The target is 3-oxoacyl-[acyl-carrier-protein] reductase from Bacillota, and the binder is a nanobody. Residues are numbered sequentially along each chain shown.

Target sequence: MMLNNKVVFITGAAQGIGRQIALTMAREGASVIVGDISEQAGDETVSMIKKAHGDALFMALNITNSDSLQTAVDKALAVYGQIDVLVPNASVNARHSFMEISPEEWSRVITINLTGTFYTIRAVLPHMLSQGKGKIIVISSGSAETGSGGGAHYAATKAGQNAMVRNLARDYGPQGITTNAIAPRVIQTEMLDALYPVGAARDNLIQKIPVRRVGQPEDIAELAAFLASDKADYINGQIILVDGGRTYAS

Starting nanobody, the first current lead: QVQLVESGGGLVQAGGSLRLSCAASGRTFNFSTEGWFRQAPGKERDIVAAIIGLDGRFYYADSVKGRFTISRDNAKNTVYLQMNSLKPEDTAVYYCNAYDPEPGPRGKYKSWGQGTQVTVSS

Folding the sequences together gives this model.
Amino acid sequence: MMLNNKVVFITGAAQGIGRQIALTMAREGASVIVGDISEQAGDETVSMIKKAHGDALFMALNITNSDSLQTAVDKALAVYGQIDVLVPNASVNARHSFMEISPEEWSRVITINLTGTFYTIRAVLPHMLSQGKGKIIVISSGSAETGSGGGAHYAATKAGQNAMVRNLARDYGPQGITTNAIAPRVIQTEMLDALYPVGAARDNLIQKIPVRRVGQPEDIAELAAFLASDKADYINGQIILVDGGRTYAS
Amino acid sequence: QVQLVESGGGLVQAGGSLRLSCAASGRTFNFSTEGWFRQAPGKERDIVAAIIGLDGRFYYADSVKGRFTISRDNAKNTVYLQMNSLKPEDTAVYYCNAYDPEPGPRGKYKSWGQGTQVTVSS
């Protein structure tokens, strides 16, 4: 299996893309820390992995709280001895026009998506440096490229994550750390169903996508699993758009 | 590989104390995570306490905080678990584990010993 003997720490793993990354990496032989604020949904992700004979552990955590993250990281290290891969995926979105974004909503999105990513990496990176190896895979968004799919605050945080990825790749590459981002666009979600219900709206969307389908969380998870593997050791500092060709080839 | 031998278990009354020992052979406890786990009948093995890696941070499960103390004697290559104010809920087989940073892959290659039974009667 591609991730045998790897310990993977995923935030926002209780649902959506994060859940599918957890399921896919566990299938590939990883021990998965399912980090989320939602215990109920996080326990469901762990149950799905264990039913498939994988290994997983739920960690209640809030990425806006550095002490919460440190406690979760300490427990992960107590149980597994190391953390090989970090997947910062927890984030929030709000689709408001620029003038509809309140200062409070702006601050909340910045705090969760950008500051929370910083706190998440800050909690794990020292342990990866002491190991002399590690892989960081940030779940960004095509919104950083296009400005669409969310409000300006969301797009700004995702562009900021991309900048952080390049900075870390440069500064910590010599110490055995690779840092990359996956930038999803047009992935099946409840939000996508609301915006493009089955019918003409969905058909028109699909016609804009060169591969002629909406992406699935599995499309993201398979790339994340590859990037987590030793086969991806020369991939560093990359922002990989996963969009069926929608952004630059349509 | 690290060879680990647990000892110090036994039968004790509620409110009593026990000290568990975990002797390691063939290596030192440096820059690695060492810990104690326990497994009650019909339950999964669960973390109790650990000494975390290079900086020596301590981790304790909520159920044992303030009652149990983990320590290490590097000269004897031994990790201890001092268990005070024992409760019937602490009844389990206790296992020590250590991450071996030199040979083999990391993580899941932590070795387990046979364990030592702790029984706390009410």

Every structure and every binding outcome on this page is computed; none has been measured.

The first round tries T33I in CDR1. The binder's T33 sits close to L77, A78 and G81 of the target but makes only slight contact with them. With T33I, the binder is expected to bind more tightly. I33 now rests firmly against L77 and G81. The likely reason is that a larger, fully nonpolar side chain suits the greasy surface around L77 better than a small polar one. T33I is carried forward in the current lead.

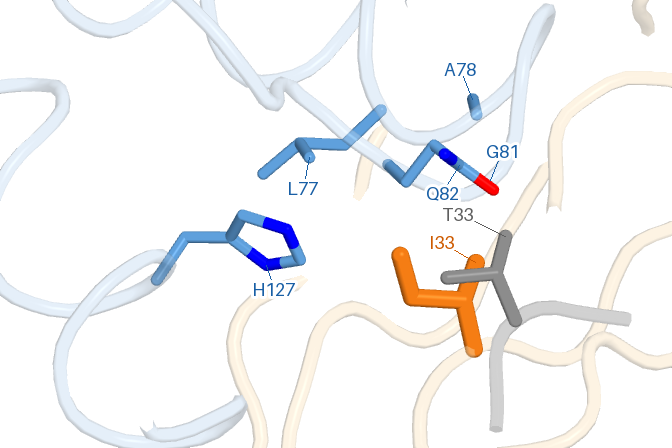
Close-up of T33I, with the old side chain in gray, the new one in orange and target residues L77, A78, G81, Q82 and H127 in blue. The close-ups each come from a single predicted structure, whose polar contacts are dashed; the text counts only contacts that most of the models share.

The next round combines S32Y+Y99H+K108R, one mutation in CDR1 and two in CDR3. In the current lead, S32 and K108 have no steady contact with the target. Y99 does more: its side chain hydrogen-bonds to the backbone of V79 and lies against Y80 and G81. Binding to the target is what is examined for the S32Y+Y99H+K108R variant, and the predicted result is a loss relative to the current lead. Y32 gains a hydrogen bond to H127 and touches S130, while H99 moves its hydrogen bond to the backbone of G81 and R108 still touches nothing steadily. Elsewhere, F37 loses V79, I52 loses A78 and R106 loses Q82. The new polar contacts probably don't repay those losses, though the round can't say which mutation causes them. The current lead keeps S32, Y99 and K108.

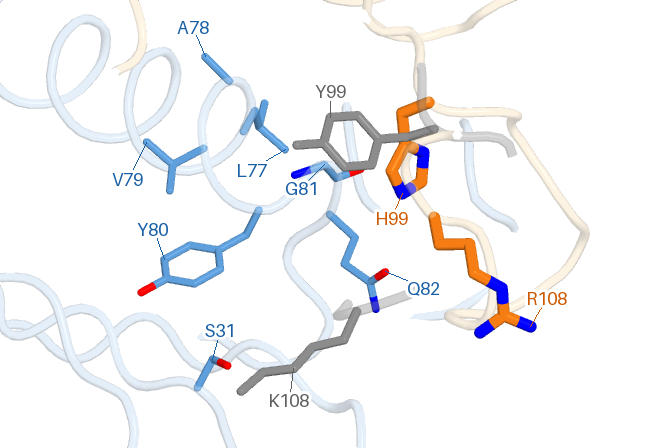
Close-up of Y99H and K108R, with target residues S31, L77, A78, V79, Y80, G81 and Q82.

Y59Q changes a single CDR2 residue. Y59 lies across D74, K75 and A78 on one of the target's helices. Engineered into the current lead, the Y59Q mutation is predicted to loosen binding to the target by a large margin. The model no longer settles on a trustworthy placement for the binder, so there are no new contacts to read. Glutamine is polar and has no aromatic ring, which likely leaves it a poor substitute for the broad surface tyrosine lays over this helix. Y59 stays.

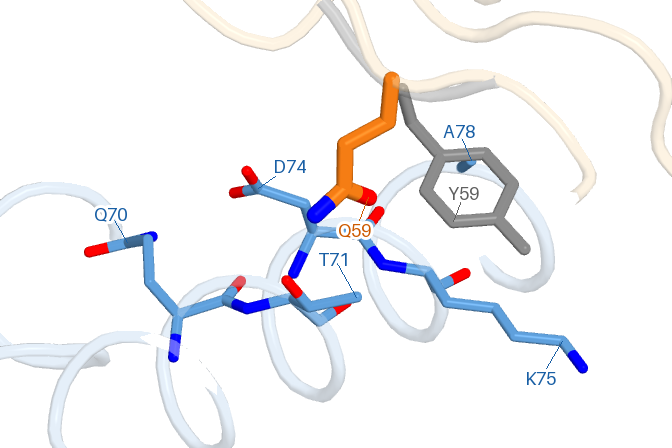
Close-up of Y59Q, laid onto the earlier design's pose, with target residues Q70, T71, D74, K75 and A78.

A50W+R106Y+G107D spans CDR2 and CDR3. A50 is a small residue tucked against A78. R106 rests on Q82 and forms a salt bridge with D84, and G107 only brushes Q82. Grafting A50W+R106Y+G107D onto the current lead is predicted to loosen its grip on the target severely. Again no reliable binding pose comes out, so the fate of each contact is unknown. A bulky tryptophan in place of alanine, the loss of arginine's positive charge near D84, and a new negative charge at 107 are all plausible contributors, and this round doesn't separate them. All three positions stay as they were.

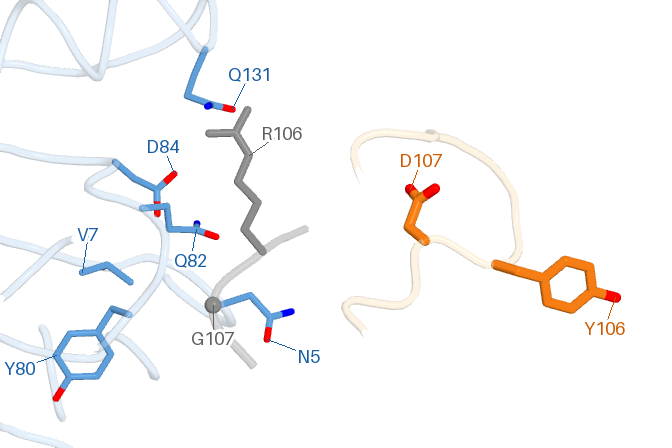
Close-up of R106Y and G107D, laid onto the earlier design's pose, with target residues N5, V7, Y80, Q82, D84 and Q131.

D55V swaps a charged CDR2 residue for a nonpolar one. D55 makes no steady contact with the target. The binder with D55V is predicted to be a comparable hit to the current lead. V55 does find P126, a sensible nonpolar pairing, and nearby L54 picks up S130 while R57 packs against D74. R106, however, lets go of Q82. The gains and the loss may roughly cancel. D55V isn't carried forward, so D55 remains.

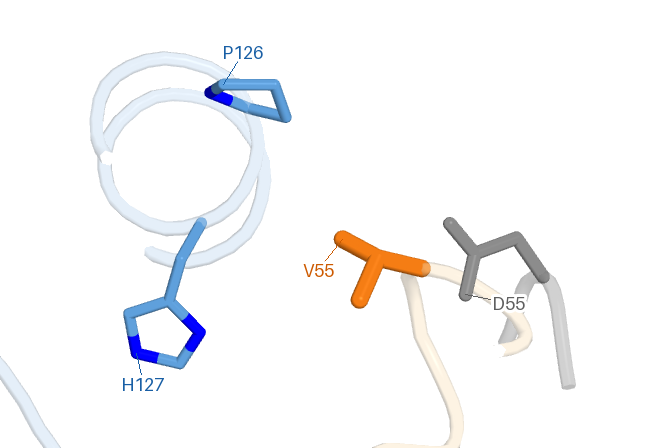
Close-up of D55V, with target residues P126 and H127.

I52L+G53S changes two neighbors in CDR2. I52 packs against D74, L77 and A78, in the middle of the helix contact, while G53 touches nothing steadily. With I52L+G53S, the binder is expected to bind less tightly. Yet L52 covers the same three target residues as I52 did, S53 is as idle as G53, and the framework residue I47 even gains K75. The contacts don't explain the loss, and the pair leaves open which mutation is responsible. The current lead keeps I52 and G53.

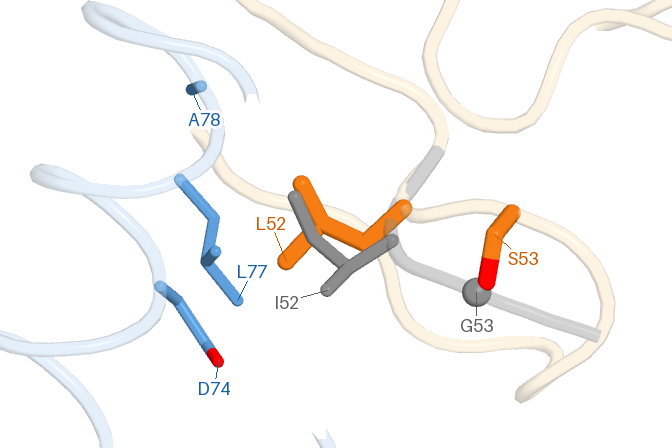
Close-up of I52L and G53S, with target residues D74, L77 and A78.

I52L returns in the next round, now as I52L+Y99S+P105I. I52 still packs on D74, L77 and A78. Y99 still hydrogen-bonds through its side chain to the backbone of V79 and covers Y80 and G81, and P105 has no steady contact. Binding to the target is what is examined for the I52L+Y99S+P105I variant, and the predicted result is a gain over the current lead. L52 again keeps the contacts of isoleucine. S99 reaches less of the target than tyrosine did, but its side chain hydrogen-bonds to the backbone of G81 and packs on that glycine. I105 touches nothing steadily. A small polar residue may simply fit better beside G81, but the contact list alone doesn't account for the gain, and no single mutation can claim it. All three are carried forward, so the current lead now has I33, L52, S99 and I105.

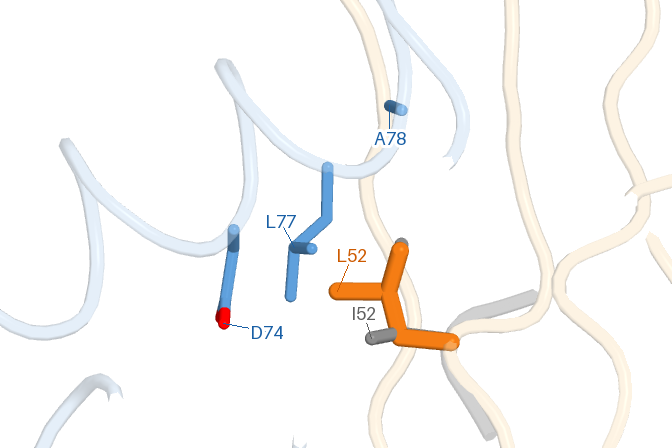
Close-up of I52L, with target residues D74, L77 and A78.

S99A+G107A+Y109K works entirely within CDR3. S99 holds G81 as just described, and G107 lightly touches G81, Q82 and Q131. Y109 is the busiest of the three: its side chain hydrogen-bonds to the backbone of A78 and packs against A78, V79, Y80 and G81. Engineered into the current lead, the S99A+G107A+Y109K mutations are predicted to loosen binding to the target. The binder shifts on the surface. A99 still packs on G81 but without the hydrogen bond, A107 grazes Y80 and Q82, and K109 has no steady contact at all. Losing tyrosine's aromatic surface is the likeliest problem, though the three changes aren't separated here. None is kept.

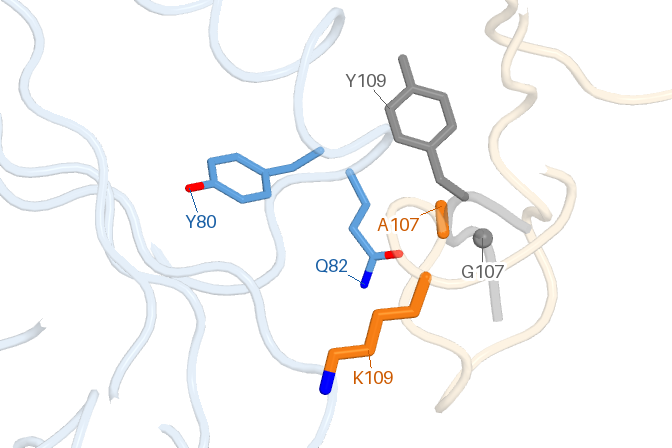
Close-up of Y109K and G107A, with the old binder laid onto the new pose and target residues Y80 and Q82.

I33G+R57K+Y109F touches all three CDRs. I33 packs on L77 and G81. R57 forms a salt bridge with D74 and also lies against Q70 and D74, and Y109 anchors the A78–G81 stretch. Grafting I33G+R57K+Y109F onto the current lead is predicted to loosen its grip on the target by a wide margin. The pose shifts, leaving G33 and F109 without steady contacts. K57 keeps the salt bridge but not the packing, S99 loses its hold on G81, and I47 gains K75. Glycine offers no side chain to cover L77, and phenylalanine lacks the hydroxyl group of tyrosine, so both may contribute. I33, R57 and Y109 all stay.

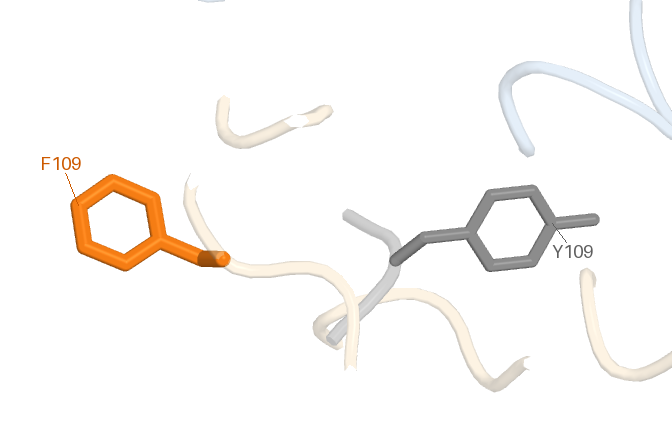
Close-up of Y109F, with the old binder laid onto the new pose and no target residue close enough to be drawn.

Y109T tests position 109 by itself. The starting point is the same: Y109 hydrogen-bonds to the backbone of A78 and packs on A78, V79, Y80 and G81. The binder with Y109T is predicted to be a far weaker hit than the current lead. The pose shifts once more, T109 has no steady contact, and S99 loses G81. K108 gains N5, which is little compensation. Threonine has a hydroxyl group but no aromatic ring, so its small side chain probably can't cover the surface that tyrosine does. Y109 stays.

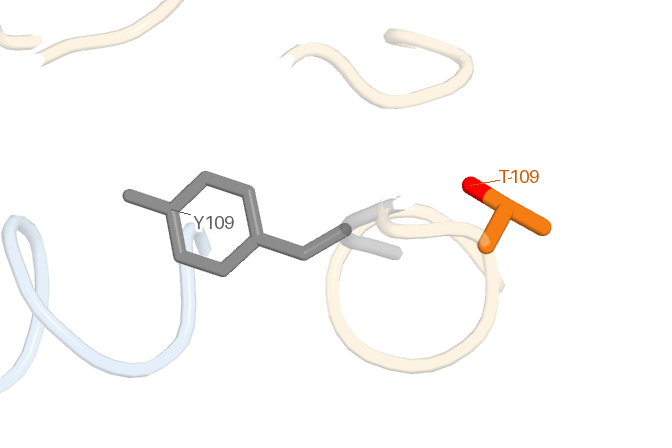
Close-up of Y109T, with the old binder laid onto the new pose and no target residue close enough to be drawn.

L54H+K108R pairs a CDR2 mutation with one in CDR3. L54 has no steady contact with the target, and K108 only skims N5 and Q82. With L54H+K108R, the binder is expected to bind more tightly. H54 now packs on P126 and S130, and R108 hydrogen-bonds to Q82 through its own backbone rather than its charged side chain. Histidine, being both aromatic and polar, plausibly suits a proline next to a serine. The two mutations arrive together, so their shares of the gain are unknown. Both are carried forward, giving the current lead H54 and R108.

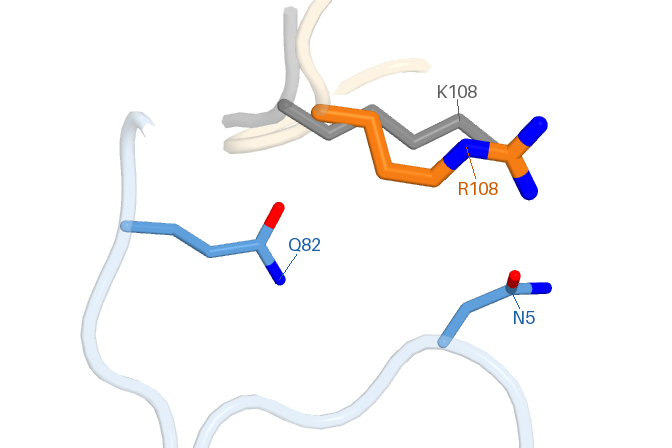
Close-up of K108R, with target residues N5 and Q82.

I33L+L52F+Y59F replaces three residues that face the same helix. I33 covers L77 and G81, L52 covers D74, L77 and A78, and Y59 covers D74, K75 and A78. Binding to the target is what is examined for the I33L+L52F+Y59F variant, and the predicted result is a large loss relative to the current lead. The model gives no dependable pose, so the new contacts can't be described. All three replacements are nonpolar, which suggests that greasy character alone isn't enough here and that size and shape matter too. Which replacement does the harm is unresolved. I33, L52 and Y59 remain.

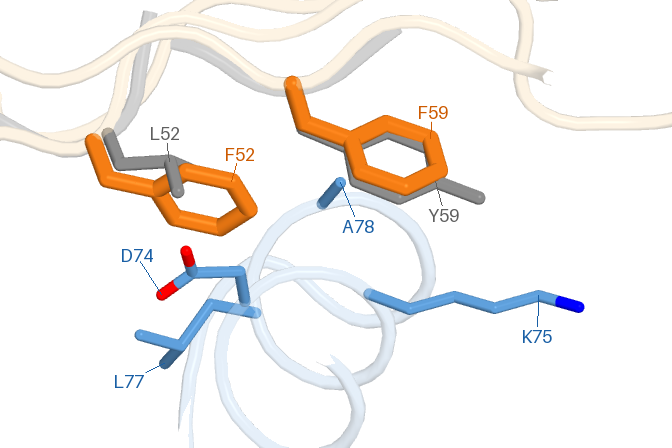
Close-up of L52F and Y59F, laid onto the earlier design's pose, with target residues D74, K75, L77 and A78.

S99H+P101K is a CDR3 pair. S99 hydrogen-bonds to the backbone of G81 and packs on it, while P101 just grazes Q131. Engineered into the current lead, S99H+P101K is predicted to loosen binding to the target. H99 still packs on G81 but has no hydrogen bond, K101 makes only light contact with S130 and Q131, and R108 loses its backbone hydrogen bond to Q82. The lost hydrogen bonds are a reasonable explanation, though this pair alone doesn't divide the blame. S99 and P101 stay.

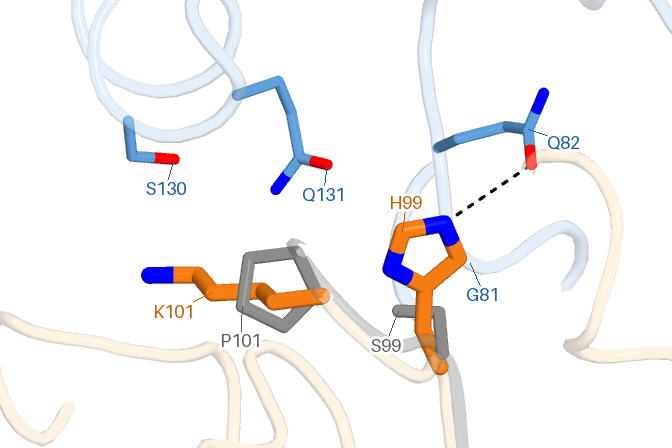
Close-up of S99H and P101K, with target residues G81, Q82, S130 and Q131.

S99H then appears alone, against the same S99 contacts with G81. Grafting S99H onto the current lead is predicted to loosen its grip on the target. H99 only grazes G81 and Q82, and the hydrogen bond is gone. Histidine is polar too, so its larger size is the probable obstacle to serine's close fit. S99 stays.

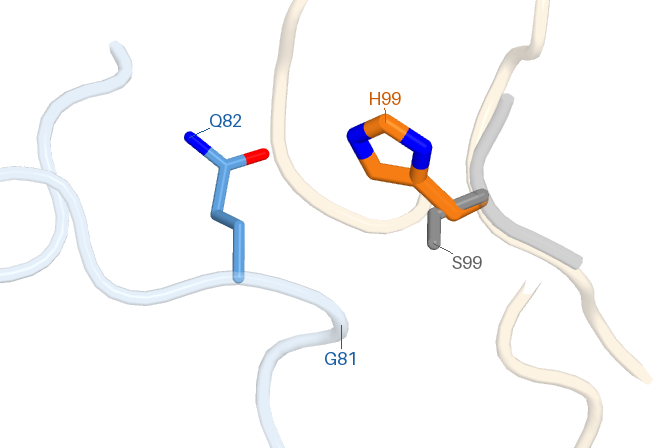
Close-up of S99H, with target residues G81 and Q82.

A50Y+R106K+G107F revisits three positions with different side chains. A50 packs on A78, R106 now packs on Q131, and G107 lightly touches G81, Q82 and Q131. The binder with A50Y+R106K+G107F is predicted to be a far weaker hit than the current lead. No believable pose emerges, so no new contacts can be assigned. R106K keeps the positive charge, so the two large aromatic residues, at sites that held alanine and glycine, are the more likely source of trouble. That remains a guess while the three travel together. The current lead is unchanged.

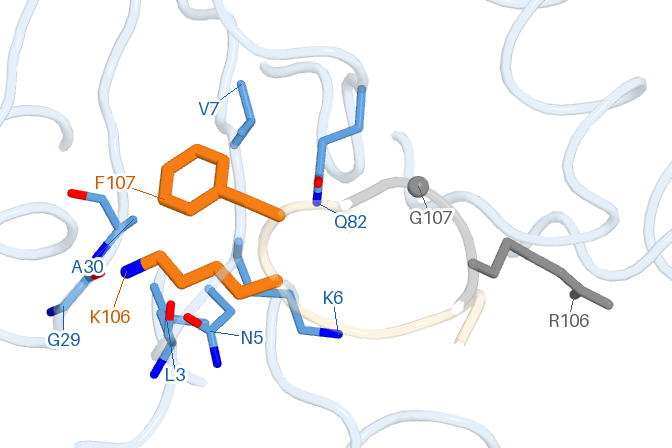
Close-up of R106K and G107F, laid onto the earlier design's pose, with target residues L3, N5, K6, V7, G29, A30 and Q82.

P101K is next on its own. P101 has just a light touch on Q131. With P101K, the binder is expected to bind far less tightly. The pose shifts and K101 ends up without steady contact. I33 loses L77 and G81, R57 loses its packing on Q70, and K110 gains a side-chain hydrogen bond to the backbone of Y80. Replacing a rigid proline with a flexible, charged lysine may disturb the loop. The contacts don't explain why the loss is larger here than when S99H comes along. P101 stays.

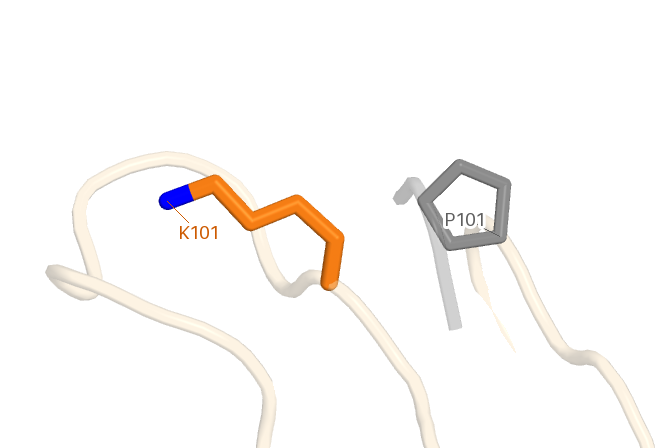
Close-up of P101K, with the old binder laid onto the new pose and no target residue close enough to be drawn.

L52K puts a charge in CDR2, where L52 packs on D74, L77 and A78. Binding to the target is what is examined for the L52K variant, and the predicted result is a large loss relative to the current lead. The model finds no convincing pose. Lysine could in principle pair with the negative D74, but its charge is likely a poor match for L77 and A78. L52 stays.

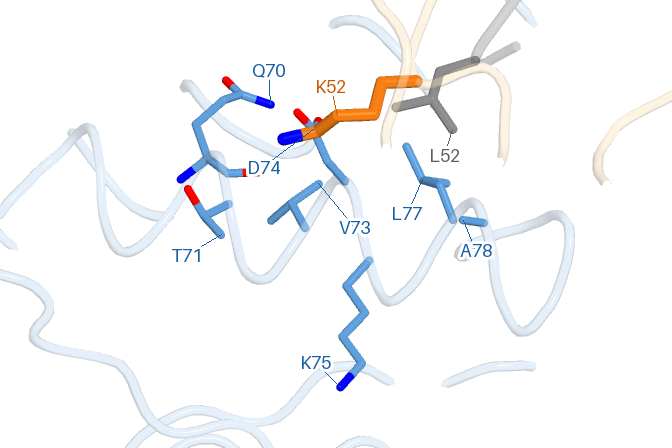
Close-up of L52K, laid onto the earlier design's pose, with target residues Q70, T71, V73, D74, K75, L77 and A78.

The overall best is therefore the lead carrying T33I, I52L, L54H, Y99S, P105I and K108R, predicted to bind far better than the starting nanobody.

Final sequence: QVQLVESGGGLVQAGGSLRLSCAASGRTFNFSIEGWFRQAPGKERDIVAAILGHDGRFYYADSVKGRFTISRDNAKNTVYLQMNSLKPEDTAVYYCNASDPEPGIRGRYKSWGQGTQVTVSS

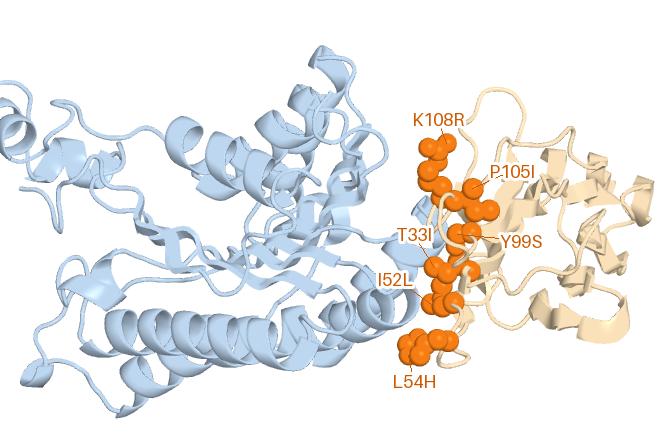
The whole final complex, with the target in pale blue, the binder in pale orange and the side chains that differ from the start as orange spheres.

What this target wants, as far as the predictions favor anything, is a nonpolar patch over the helix around L77 and A78, framed by a few well-placed polar contacts. I33 and L52 form the center of that patch, with I47, F37 and the small A50 beside them. Position 33 favors isoleucine over threonine. Position 52 accepts isoleucine or leucine but not lysine, while the case against phenylalanine there is tangled up with other mutations. At 50, both large aromatics appear only in failed combinations, so keeping alanine is the cautious choice.

Y59 and Y109 look like the aromatic anchors. Glutamine at 59 and threonine at 109 each fail badly alone. Phenylalanine does poorly at both, but only in company, so the value of the hydroxyl group is suggested rather than shown. R57 supplies a positive charge for D74. Lysine keeps that salt bridge in the model but loses the packing, in a combination that fails.

Near G81, position 99 favors a small side chain that can hydrogen-bond to the target's backbone; histidine is worse there even alone. H54 over P126 and S130, and R108 beside Q82, come as a favorable pair whose parts aren't separated. P101 deserves to be left alone despite its slight contact, because lysine there moves the whole binder. The main things to avoid are charge against L77 and A78, lost aromatic surface at 59 or 109, and bulk at 99.